Engineer: What is the target, and where is the site?

Analyst: It is a helix-turn-helix transcriptional regulator from Bacillales, possibly just one domain of it. The site spans several helices and adjoining loops, mixing hydrophobic, polar and charged side chains.

Engineer: The target sequence is: MMNEYCDAVIKNSTRHLSPVVKKAVDYIHLHLDHSLSLNEIAAILHVNSSHLSRKFKQDMNMTIIDYINQRRVEEAKLYLQRGNISITEIAFMVGFNDLNYFTRVFKKFTSFTPSQYMKSEQDI

The starting binder, a nanobody, is: QVKLQESGGGLVQPGESLTLSCAVSVRINDFYFLGWYRQAPGKQREMVASIDGDGSPLYLDSVKGRFTVSRDNTKNTVKLQMNSLKPEDTAIYYCNAIDTADAGGKNYWGQGTQVTVSS

Predicted complex (target, then binder):
């Protein structure tokens, strides 16, 4: 059977995600390429934004903004690997408001600029 | 209303040092990134140094080992220590902050301060 998949699911299922954090994660995944804010998510979930922020960090071991950025960077990698879309266009497609912010976030999470990442994928 | 005000620019000789400072009118604890960009005449603005909320810096490759970015959350300031300055470091230096009230990011910019390294 799916041994490594089953192990990952079991480890994830023993981790307690509060209902509000699980709902926040689901919302983020559905709207990743659109405008996202802590206050909007909290309002949609009918909770206080400070409460959501604290519970999210407690359960996920990262801030909600770091999580959104991490997911957006992972999606950006897929577009960069294809090589047929400009870096500027990719930044906006995955939800960033400007190229400079995207480049810094990408470097924070990957250690490479988007341009460096694209070159390294072409060499391998 | 977020205001960023740079100081510390000037004219120096090659090999000398300058410290740029940026005073921020609000608590800097909530900015996702703080940092410094520069723009030389006829060139595009480029990131020189950036520092996140955890104090982790990012640098332009050409300034690594010469420049150090830092933040002081108590004084609401961001500094750039520039050592071993070269004529190619001549530019207008801009303080930058990124807030993430929207996760896509919003930039705030200072007015810029001139750094001139004589040739």
């Amino acid at each position: 059977m799916m041994n490594e998949y089953c192990d990952a699911v079991i480890k994830n299922s023993t981790r307690h995600l509060s209902p509000v954090v699980k709902k926040a994660v689901d919302y983020i995944h559905l709207h990743l390429d659109h405008s996202l804010s802590l206050n909007e998510i909290a309002a949609i979930l009918h909770v206080n934004s400070s409460h959501l922020s604290r519970k999210f960090k407690q359960d996920m071991n990262m801030t909600i903004i770091d999580y959104i950025n991490q997911r957006r960077v992972e999606e950006a990698k897929l577009y960069l690997q294809r090589g047929n879309i400009s870096i500027t266009e990719i930044a906006f497609m995955v939800g960033f408001n400007d190229l400079n912010y995207f480049t810094r976030v990408f470097k924070k999470f990957t250690s490479f600029t988007p341009s460096q990442y694209m070159k390294s994928e072409q060499d391998i | 209303q977020v205001k960023l005000q740079e100081s510390g620019g000037g004219l120096v000789q090659p090999g000398e040092s300058l410290t740029l400072s940026c005073a921020v009118s609000v608590r800097i604890n909530d900015f996702y990134f703080l940092g410094w960009y520069r723009q030389a005449p006829g060139k595009q603005r480029e990131m020189v140094a950036s520092i996140d909320g955890d104090g982790s810096p990012l640098y332009l490759d050409s300034v690594k080992g010469r420049f150090t970015v830092s933040r002081d959350n108590t004084k609401n300031t961001v500094k750039l220590q520039m050592n071993s300055l070269k004529p190619e470091d001549t530019a207008i230096y801009y303080c930058n902050a990124i807030d993430t009230a929207d996760a896509g990011g919003k930039n705030y910019w200072g007015q810029g301060t001139q750094v001139t390294v004589s040739s």

How should I read the changes?

Analyst: Numbering runs sequentially along each chain, without an antibody scheme. Every structure here, and every gain or loss in binding, is computed rather than measured. Each step makes one replacement in the binder and is compared with the baseline, the best design so far.

Engineer: What happens with serine in place of Gly104, in CDR3?

Analyst: It is predicted to weaken binding sharply. The glycine makes a backbone-to-backbone hydrogen bond with target Asn97, whereas serine bonds to the backbone of target Gly95. Binder Thr100 also leaves target Ile65. The loop may need glycine's conformational freedom here.

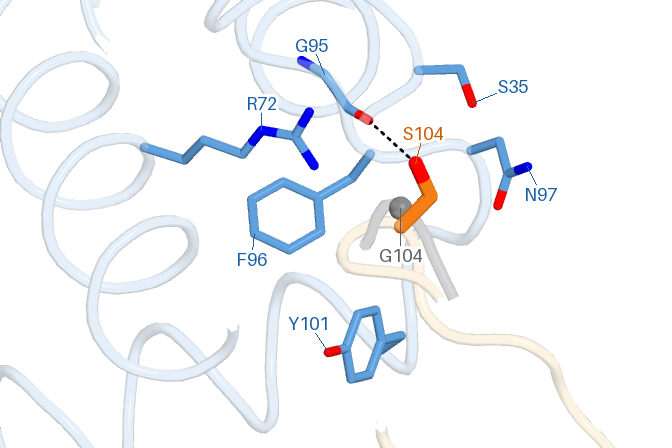
Serine in place of Gly104 near target Gly95 and Asn97, with the old side chain gray, the new one orange and target residues blue. In every panel, a dashed line is a polar contact in that particular model; a bond that most other predictions lack is treated as absent in the text.

Engineer: And proline in place of Ile98, also in CDR3?

Analyst: Predicted binding is much weaker. Isoleucine rests against target Tyr101 and Arg104; proline keeps only Tyr101. Binder Asp52 gains a salt bridge to Arg104, but binder Tyr32 loses target Ile65 and Lys108. Proline's constrained backbone probably disturbs the neighbouring loops.

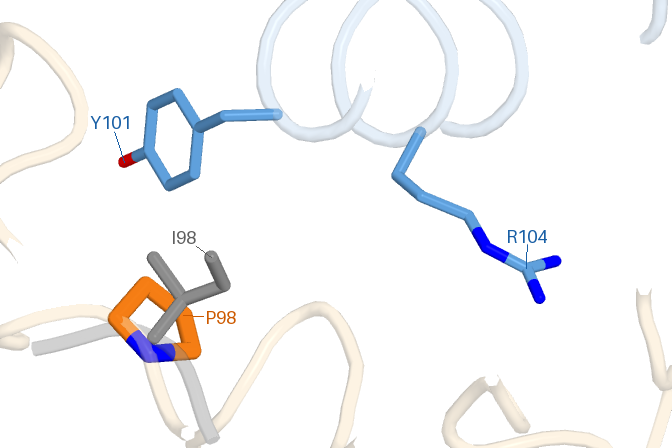
Proline in place of Ile98, with target Tyr101 and Arg104.

Engineer: What about glycine in place of Ala103?

Analyst: That is expected to weaken binding greatly. The backbone bond to target Leu36 survives and one to target Arg72 appears, but alanine's packing against target Leu36 and Ile68 goes. Binder Tyr32 also loses target Ile65, Asp66 and Asn69. The methyl group seems to seat CDR3 on a hydrophobic patch.

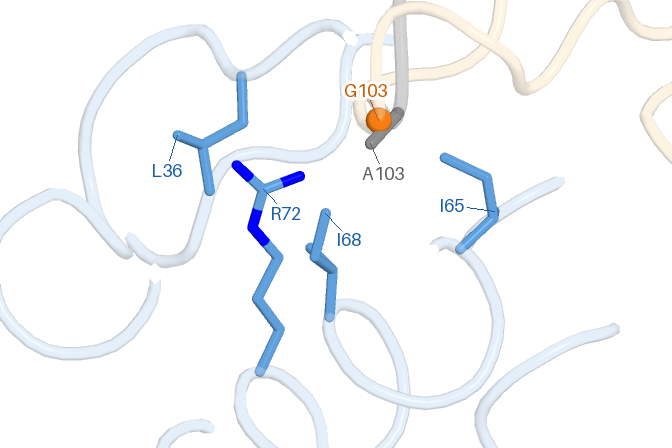
Glycine in place of Ala103, with target Leu36, Ile68 and Arg72.

Engineer: In CDR2, how does aspartate in place of Leu58 fare?

Analyst: It is predicted to strengthen binding, and becomes the baseline. Leucine only grazes target Arg104, Lys107 and Lys108, while aspartate lies against Lys107 and forms a salt bridge with it. Binder Tyr59 gives up its backbone bond to that lysine, and binder Thr100 gains target Tyr101. A negative charge plausibly suits this basic stretch.

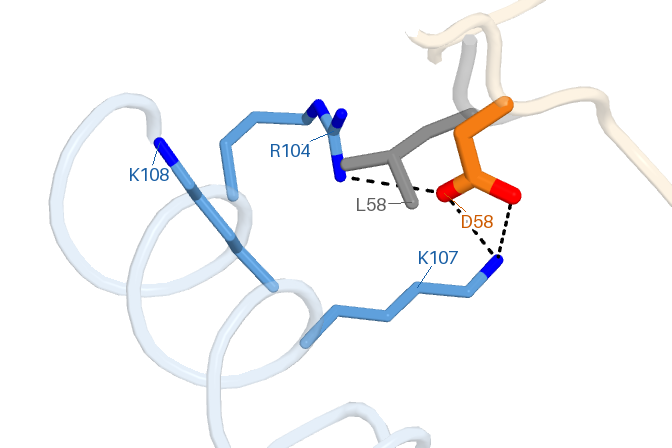
Aspartate in place of Leu58, with target Arg104, Lys107 and Lys108.

Engineer: Staying in CDR2, what does arginine in place of Ser50 do?

Analyst: The prediction is far weaker binding. Serine nestles against target Arg104 and hydrogen-bonds to it; arginine brings a bulky positive group beside that positive charge. The nanobody settles differently, and its Tyr32 loses target Ile65, Asp66 and Asn69. Repulsion and crowding are the likely causes.

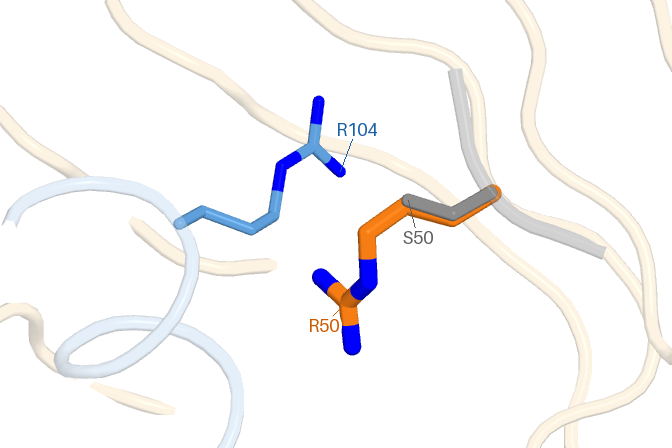
Arginine in place of Ser50 beside target Arg104, with the old binder overlaid on the new pose.

Engineer: How about phenylalanine in place of Thr100, in CDR3?

Analyst: Binding is predicted to weaken considerably. Threonine touches target Ile65 and Tyr101, but the ring meets target Thr63 instead. Binder Ala101 gains a backbone bond to target Leu38, while binder Asp102 and Ala103 lose their bond to target Ser35 and packing against Leu36, respectively. The ring appears too large for threonine's spot.

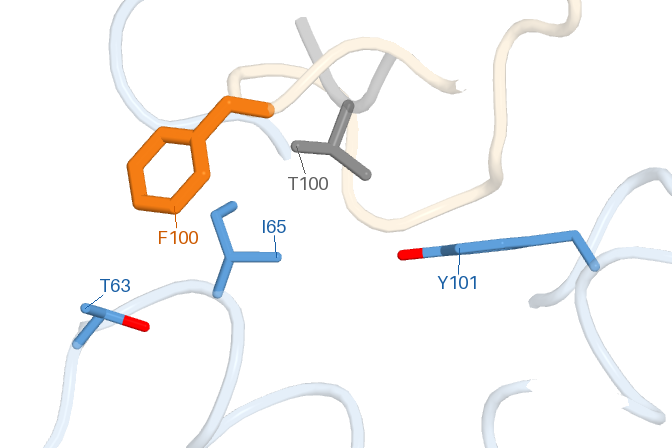
Phenylalanine in place of Thr100, with target Thr63, Ile65 and Tyr101.

Engineer: What comes of glutamine in place of the new Asp58?

Analyst: It is predicted to weaken binding, so aspartate stays. Glutamine touches target Arg104 and Lys107 and bonds to the Arg104 backbone, and binder Tyr59 regains its bond to Lys107. However, the salt bridge goes, as does binder Gly105's bond to target Asn97. Neutral hydrogen bonds apparently cannot make up for the charge pair.

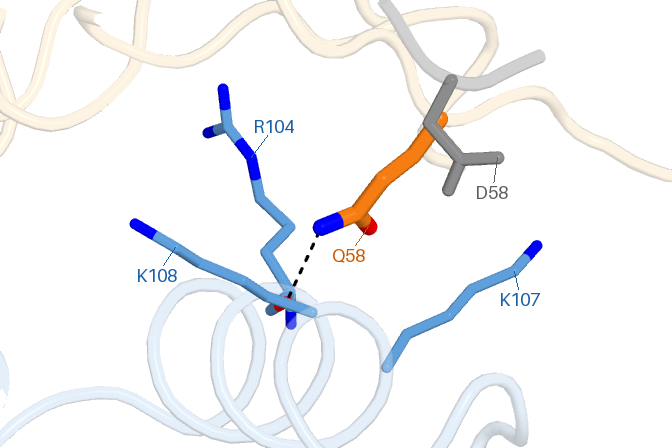
Glutamine in place of Asp58, with target Arg104, Lys107 and Lys108.

Engineer: And glutamine in place of Asn107, in CDR3?

Analyst: Modelled binding weakens steeply, although both amides hydrogen-bond to target Asp98. Elsewhere, binder Tyr32, Met47 and Thr100 lose target Lys108, Arg104 and Ile65, respectively. The longer side chain may nudge the interface, but its own contact does not explain the result.

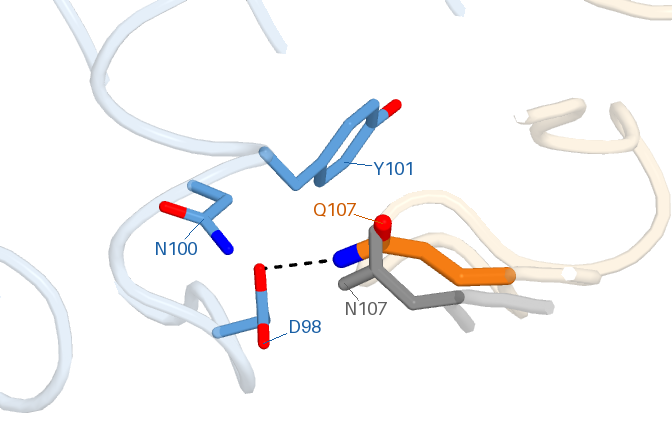
Glutamine in place of Asn107, with target Asp98, Asn100 and Tyr101.

Engineer: Turning to CDR1, what about lysine in place of Tyr32?

Analyst: A large weakening of binding is predicted. Tyrosine lies against target Ile65, Asp66 and Tyr101 and hydrogen-bonds to Asp66, Asn69 and Lys108. Lysine makes a salt bridge with Asp66 but sits near the positive Lys108, and binder Phe33 loses target Val105 and Lys108. This mixed surface seems to favor a neutral ring with a hydroxyl.

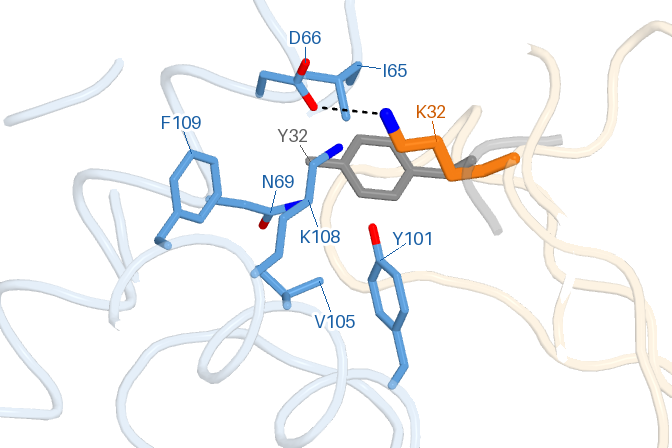
Lysine in place of Tyr32, with target Ile65, Asp66, Asn69, Tyr101 and Lys108.

Engineer: What does glycine in place of Ala101, in CDR3, do?

Analyst: It is expected to weaken binding substantially. Alanine merely brushes target Leu36, Ser37 and Leu38, and glycine has no lasting contact. Its neighbours suffer: Thr100 loses target Tyr101, Asp102 its bond to target Ser35, and Ala103 its packing against Leu36. Alanine may matter mostly by holding the loop's shape.

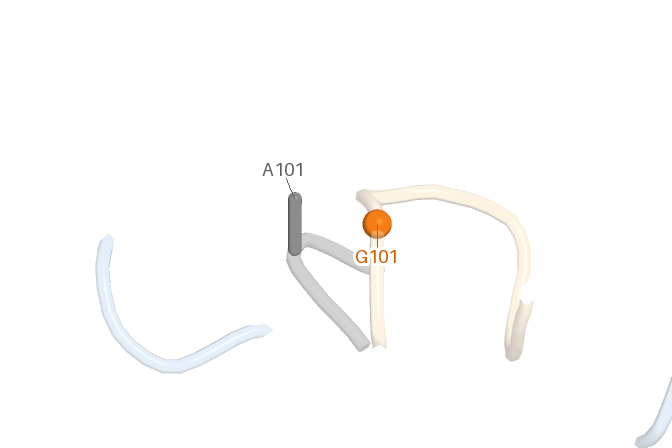
Glycine in place of Ala101, with no target residue near enough to draw.

Engineer: And serine in place of Phe33, in CDR1?

Analyst: Predicted binding becomes far weaker. The phenyl ring sits among target Tyr101, Arg104, Val105 and Lys108, and serine holds none of them consistently. Binder Tyr32 also loses target Ile65, Asp66 and Asn69, suggesting that the ring helps position its neighbour.

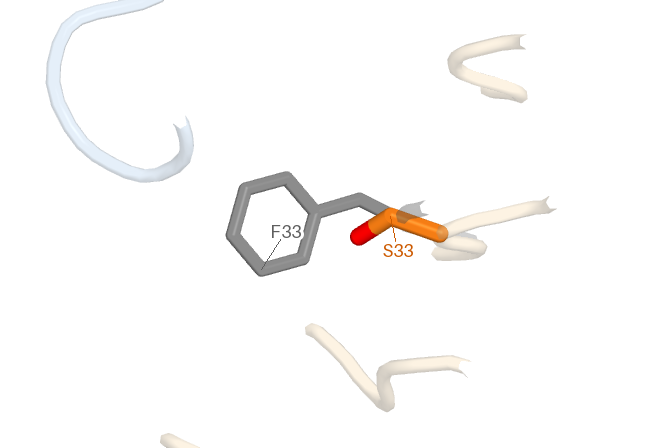
Serine in place of Phe33, with the old binder overlaid on the new pose and no target residue near enough to draw.

Engineer: How does isoleucine in place of Asp58 compare?

Analyst: This is predicted to weaken binding markedly. Isoleucine still touches target Lys107 but cannot form the salt bridge. Together with leucine and glutamine, it points to charge as aspartate's advantage.

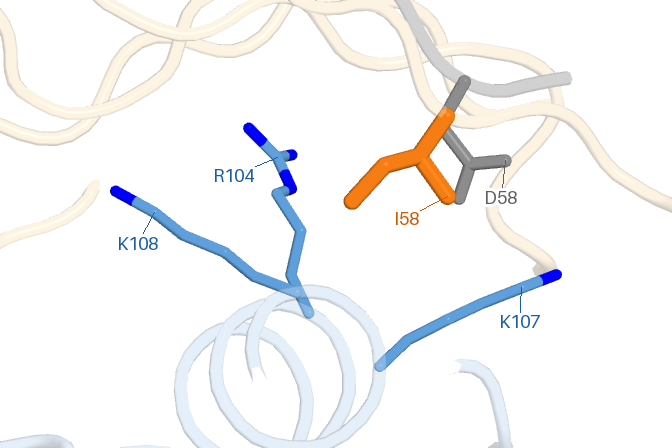
Isoleucine in place of Asp58, with target Arg104, Lys107 and Lys108.

Engineer: What about valine in place of Ile98?

Analyst: Binding is predicted to strengthen, and valine joins Asp58 in the baseline. Both side chains rest against target Tyr101, so the contacts do not explain the gain. Valine may fit more easily by being shorter while, unlike proline, keeping isoleucine's branched shape and ordinary backbone.

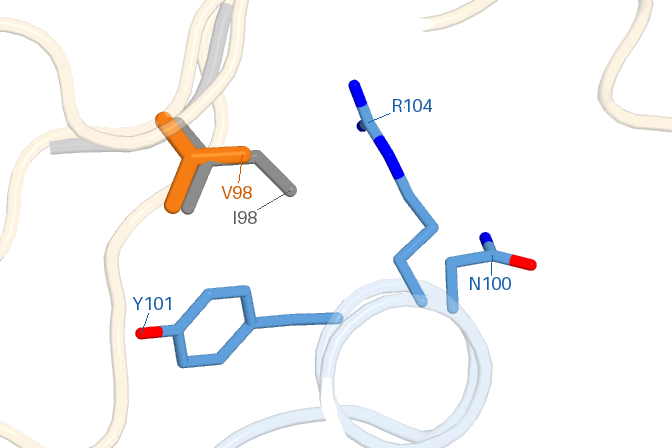
Valine in place of Ile98, with target Asn100, Tyr101 and Arg104.

Engineer: And tyrosine in place of Phe33?

Analyst: The prediction is much weaker binding. Tyrosine keeps target Tyr101 and Arg104 and bonds to the Arg104 backbone, but loses Val105 and Lys108. Binder Asp52's salt bridge to Lys108 goes too, along with Asp58's packing against target Lys107. Accommodating the hydroxyl probably displaces the ring.

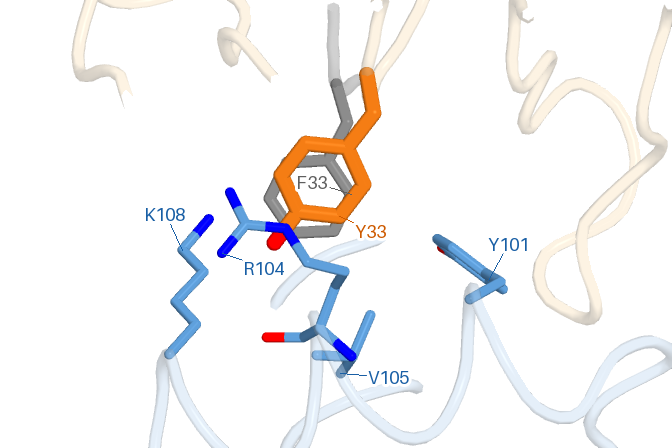
Tyrosine in place of Phe33, with target Tyr101, Arg104, Val105 and Lys108.

Engineer: What does aspartate in place of Phe33 give?

Analyst: It is predicted to weaken binding heavily. The complex has no reliable modelled arrangement, so new contacts cannot be described. Despite target Arg104 and Lys108 nearby, the position likely needs a nonpolar ring against Tyr101, Val105 and the hydrocarbon stems of those basic residues.

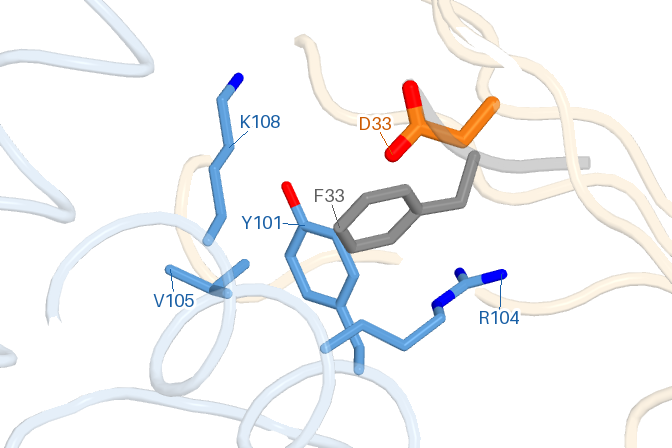
Aspartate in place of Phe33, with target Tyr101, Arg104, Val105 and Lys108.

Engineer: How about tryptophan in place of Tyr32?

Analyst: Expected binding weakens drastically. Tryptophan keeps none of tyrosine's packing or hydrogen bonds, and makes no stable contact of its own. The nanobody moves, and its Phe33 trades target Val105 and Lys108 for Asn100. Aromatic character alone seems insufficient; tyrosine's size and hydroxyl probably both count.

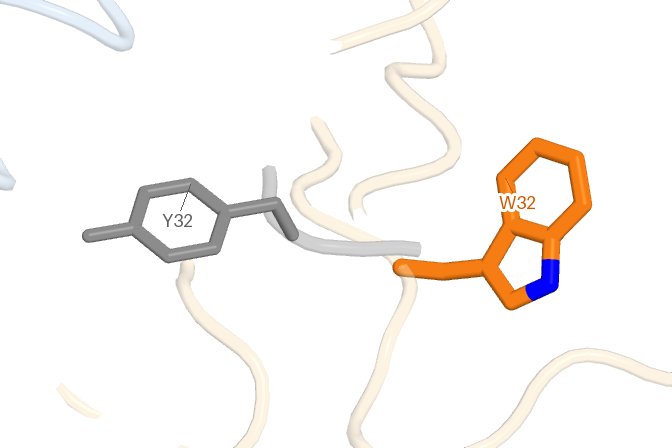
Tryptophan in place of Tyr32, with the old binder overlaid on the new pose and no target residue near enough to draw.

Engineer: In CDR3, what about asparagine in place of Asp102?

Analyst: That is predicted to weaken binding severely. Aspartate hydrogen-bonds to target Ser35, while asparagine only skims target Leu36, Ser37, Ile65 and Tyr101. Binder Thr100 loses Ile65, and binder Gly105 its bond to target Asn97. The carboxylate, a stronger hydrogen-bond acceptor, may pin the loop.

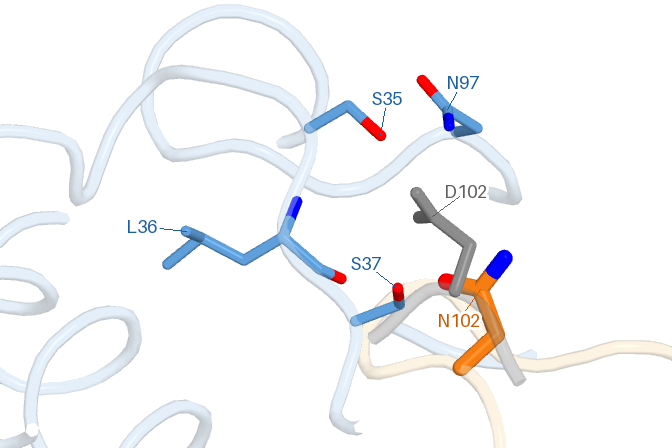
Asparagine in place of Asp102, with target Ser35, Leu36, Ser37 and Asn97.

Engineer: And glycine in place of Phe33?

Analyst: Computed binding is far weaker. The ring's packing gives way to a faint contact with target Arg104. Binder Asp52 gains a salt bridge to that arginine, but binder Tyr32 loses target Ile65, Asp66 and Asn69. As with serine, removing the ring seems to unseat its neighbour.

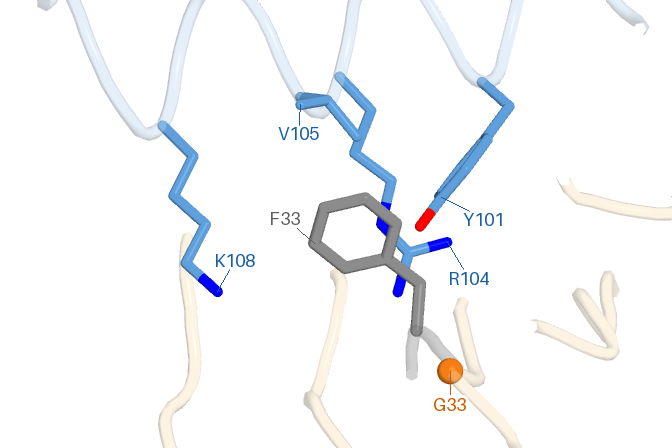
Glycine in place of Phe33, with target Tyr101, Arg104, Val105 and Lys108.

Engineer: Which design comes out best overall?

Analyst: The one carrying aspartate in place of Leu58 and valine in place of Ile98. It is predicted to bind far more strongly than the start, with a confidently modelled interface.

Its sequence is: QVKLQESGGGLVQPGESLTLSCAVSVRINDFYFLGWYRQAPGKQREMVASIDGDGSPDYLDSVKGRFTVSRDNTKNTVKLQMNSLKPEDTAIYYCNAVDTADAGGKNYWGQGTQVTVSS

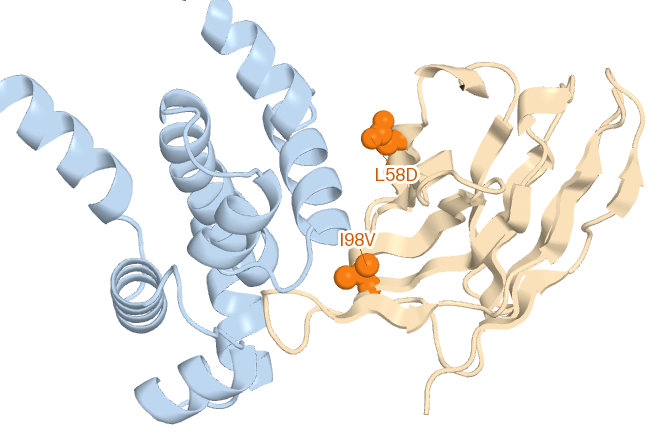
The final complex, with the target pale blue, the binder pale orange and the side chains that differ from the start as orange spheres.

Engineer: So what does this target want from a binder?

Analyst: The predictions favor an aromatic pair in CDR1: Phe33 against target Tyr101, Arg104, Val105 and Lys108, and Tyr32 combining packing with hydrogen bonds to target Asp66, Asn69 and Lys108. Along the basic helix, they favor binder Asp58 and Asp52 opposite target Lys107 and Lys108, and a small polar Ser50 at target Arg104, which binder Tyr37 and Asn96 also hydrogen-bond.

In CDR3 they favor compact residues: Val98 and Thr100 against target Tyr101, Ala103 against target Leu36 and Ile68, Asp102 bonding to target Ser35, Gly104 to target Asn97, and Asn107 to target Asp98.

They disfavor positive charges beside target Arg104 or Lys108, a neutral residue at binder position 58, and even close relatives of the CDR1 rings. Within CDR3, they argue against added bulk, proline at 98, and glycine in place of either alanine.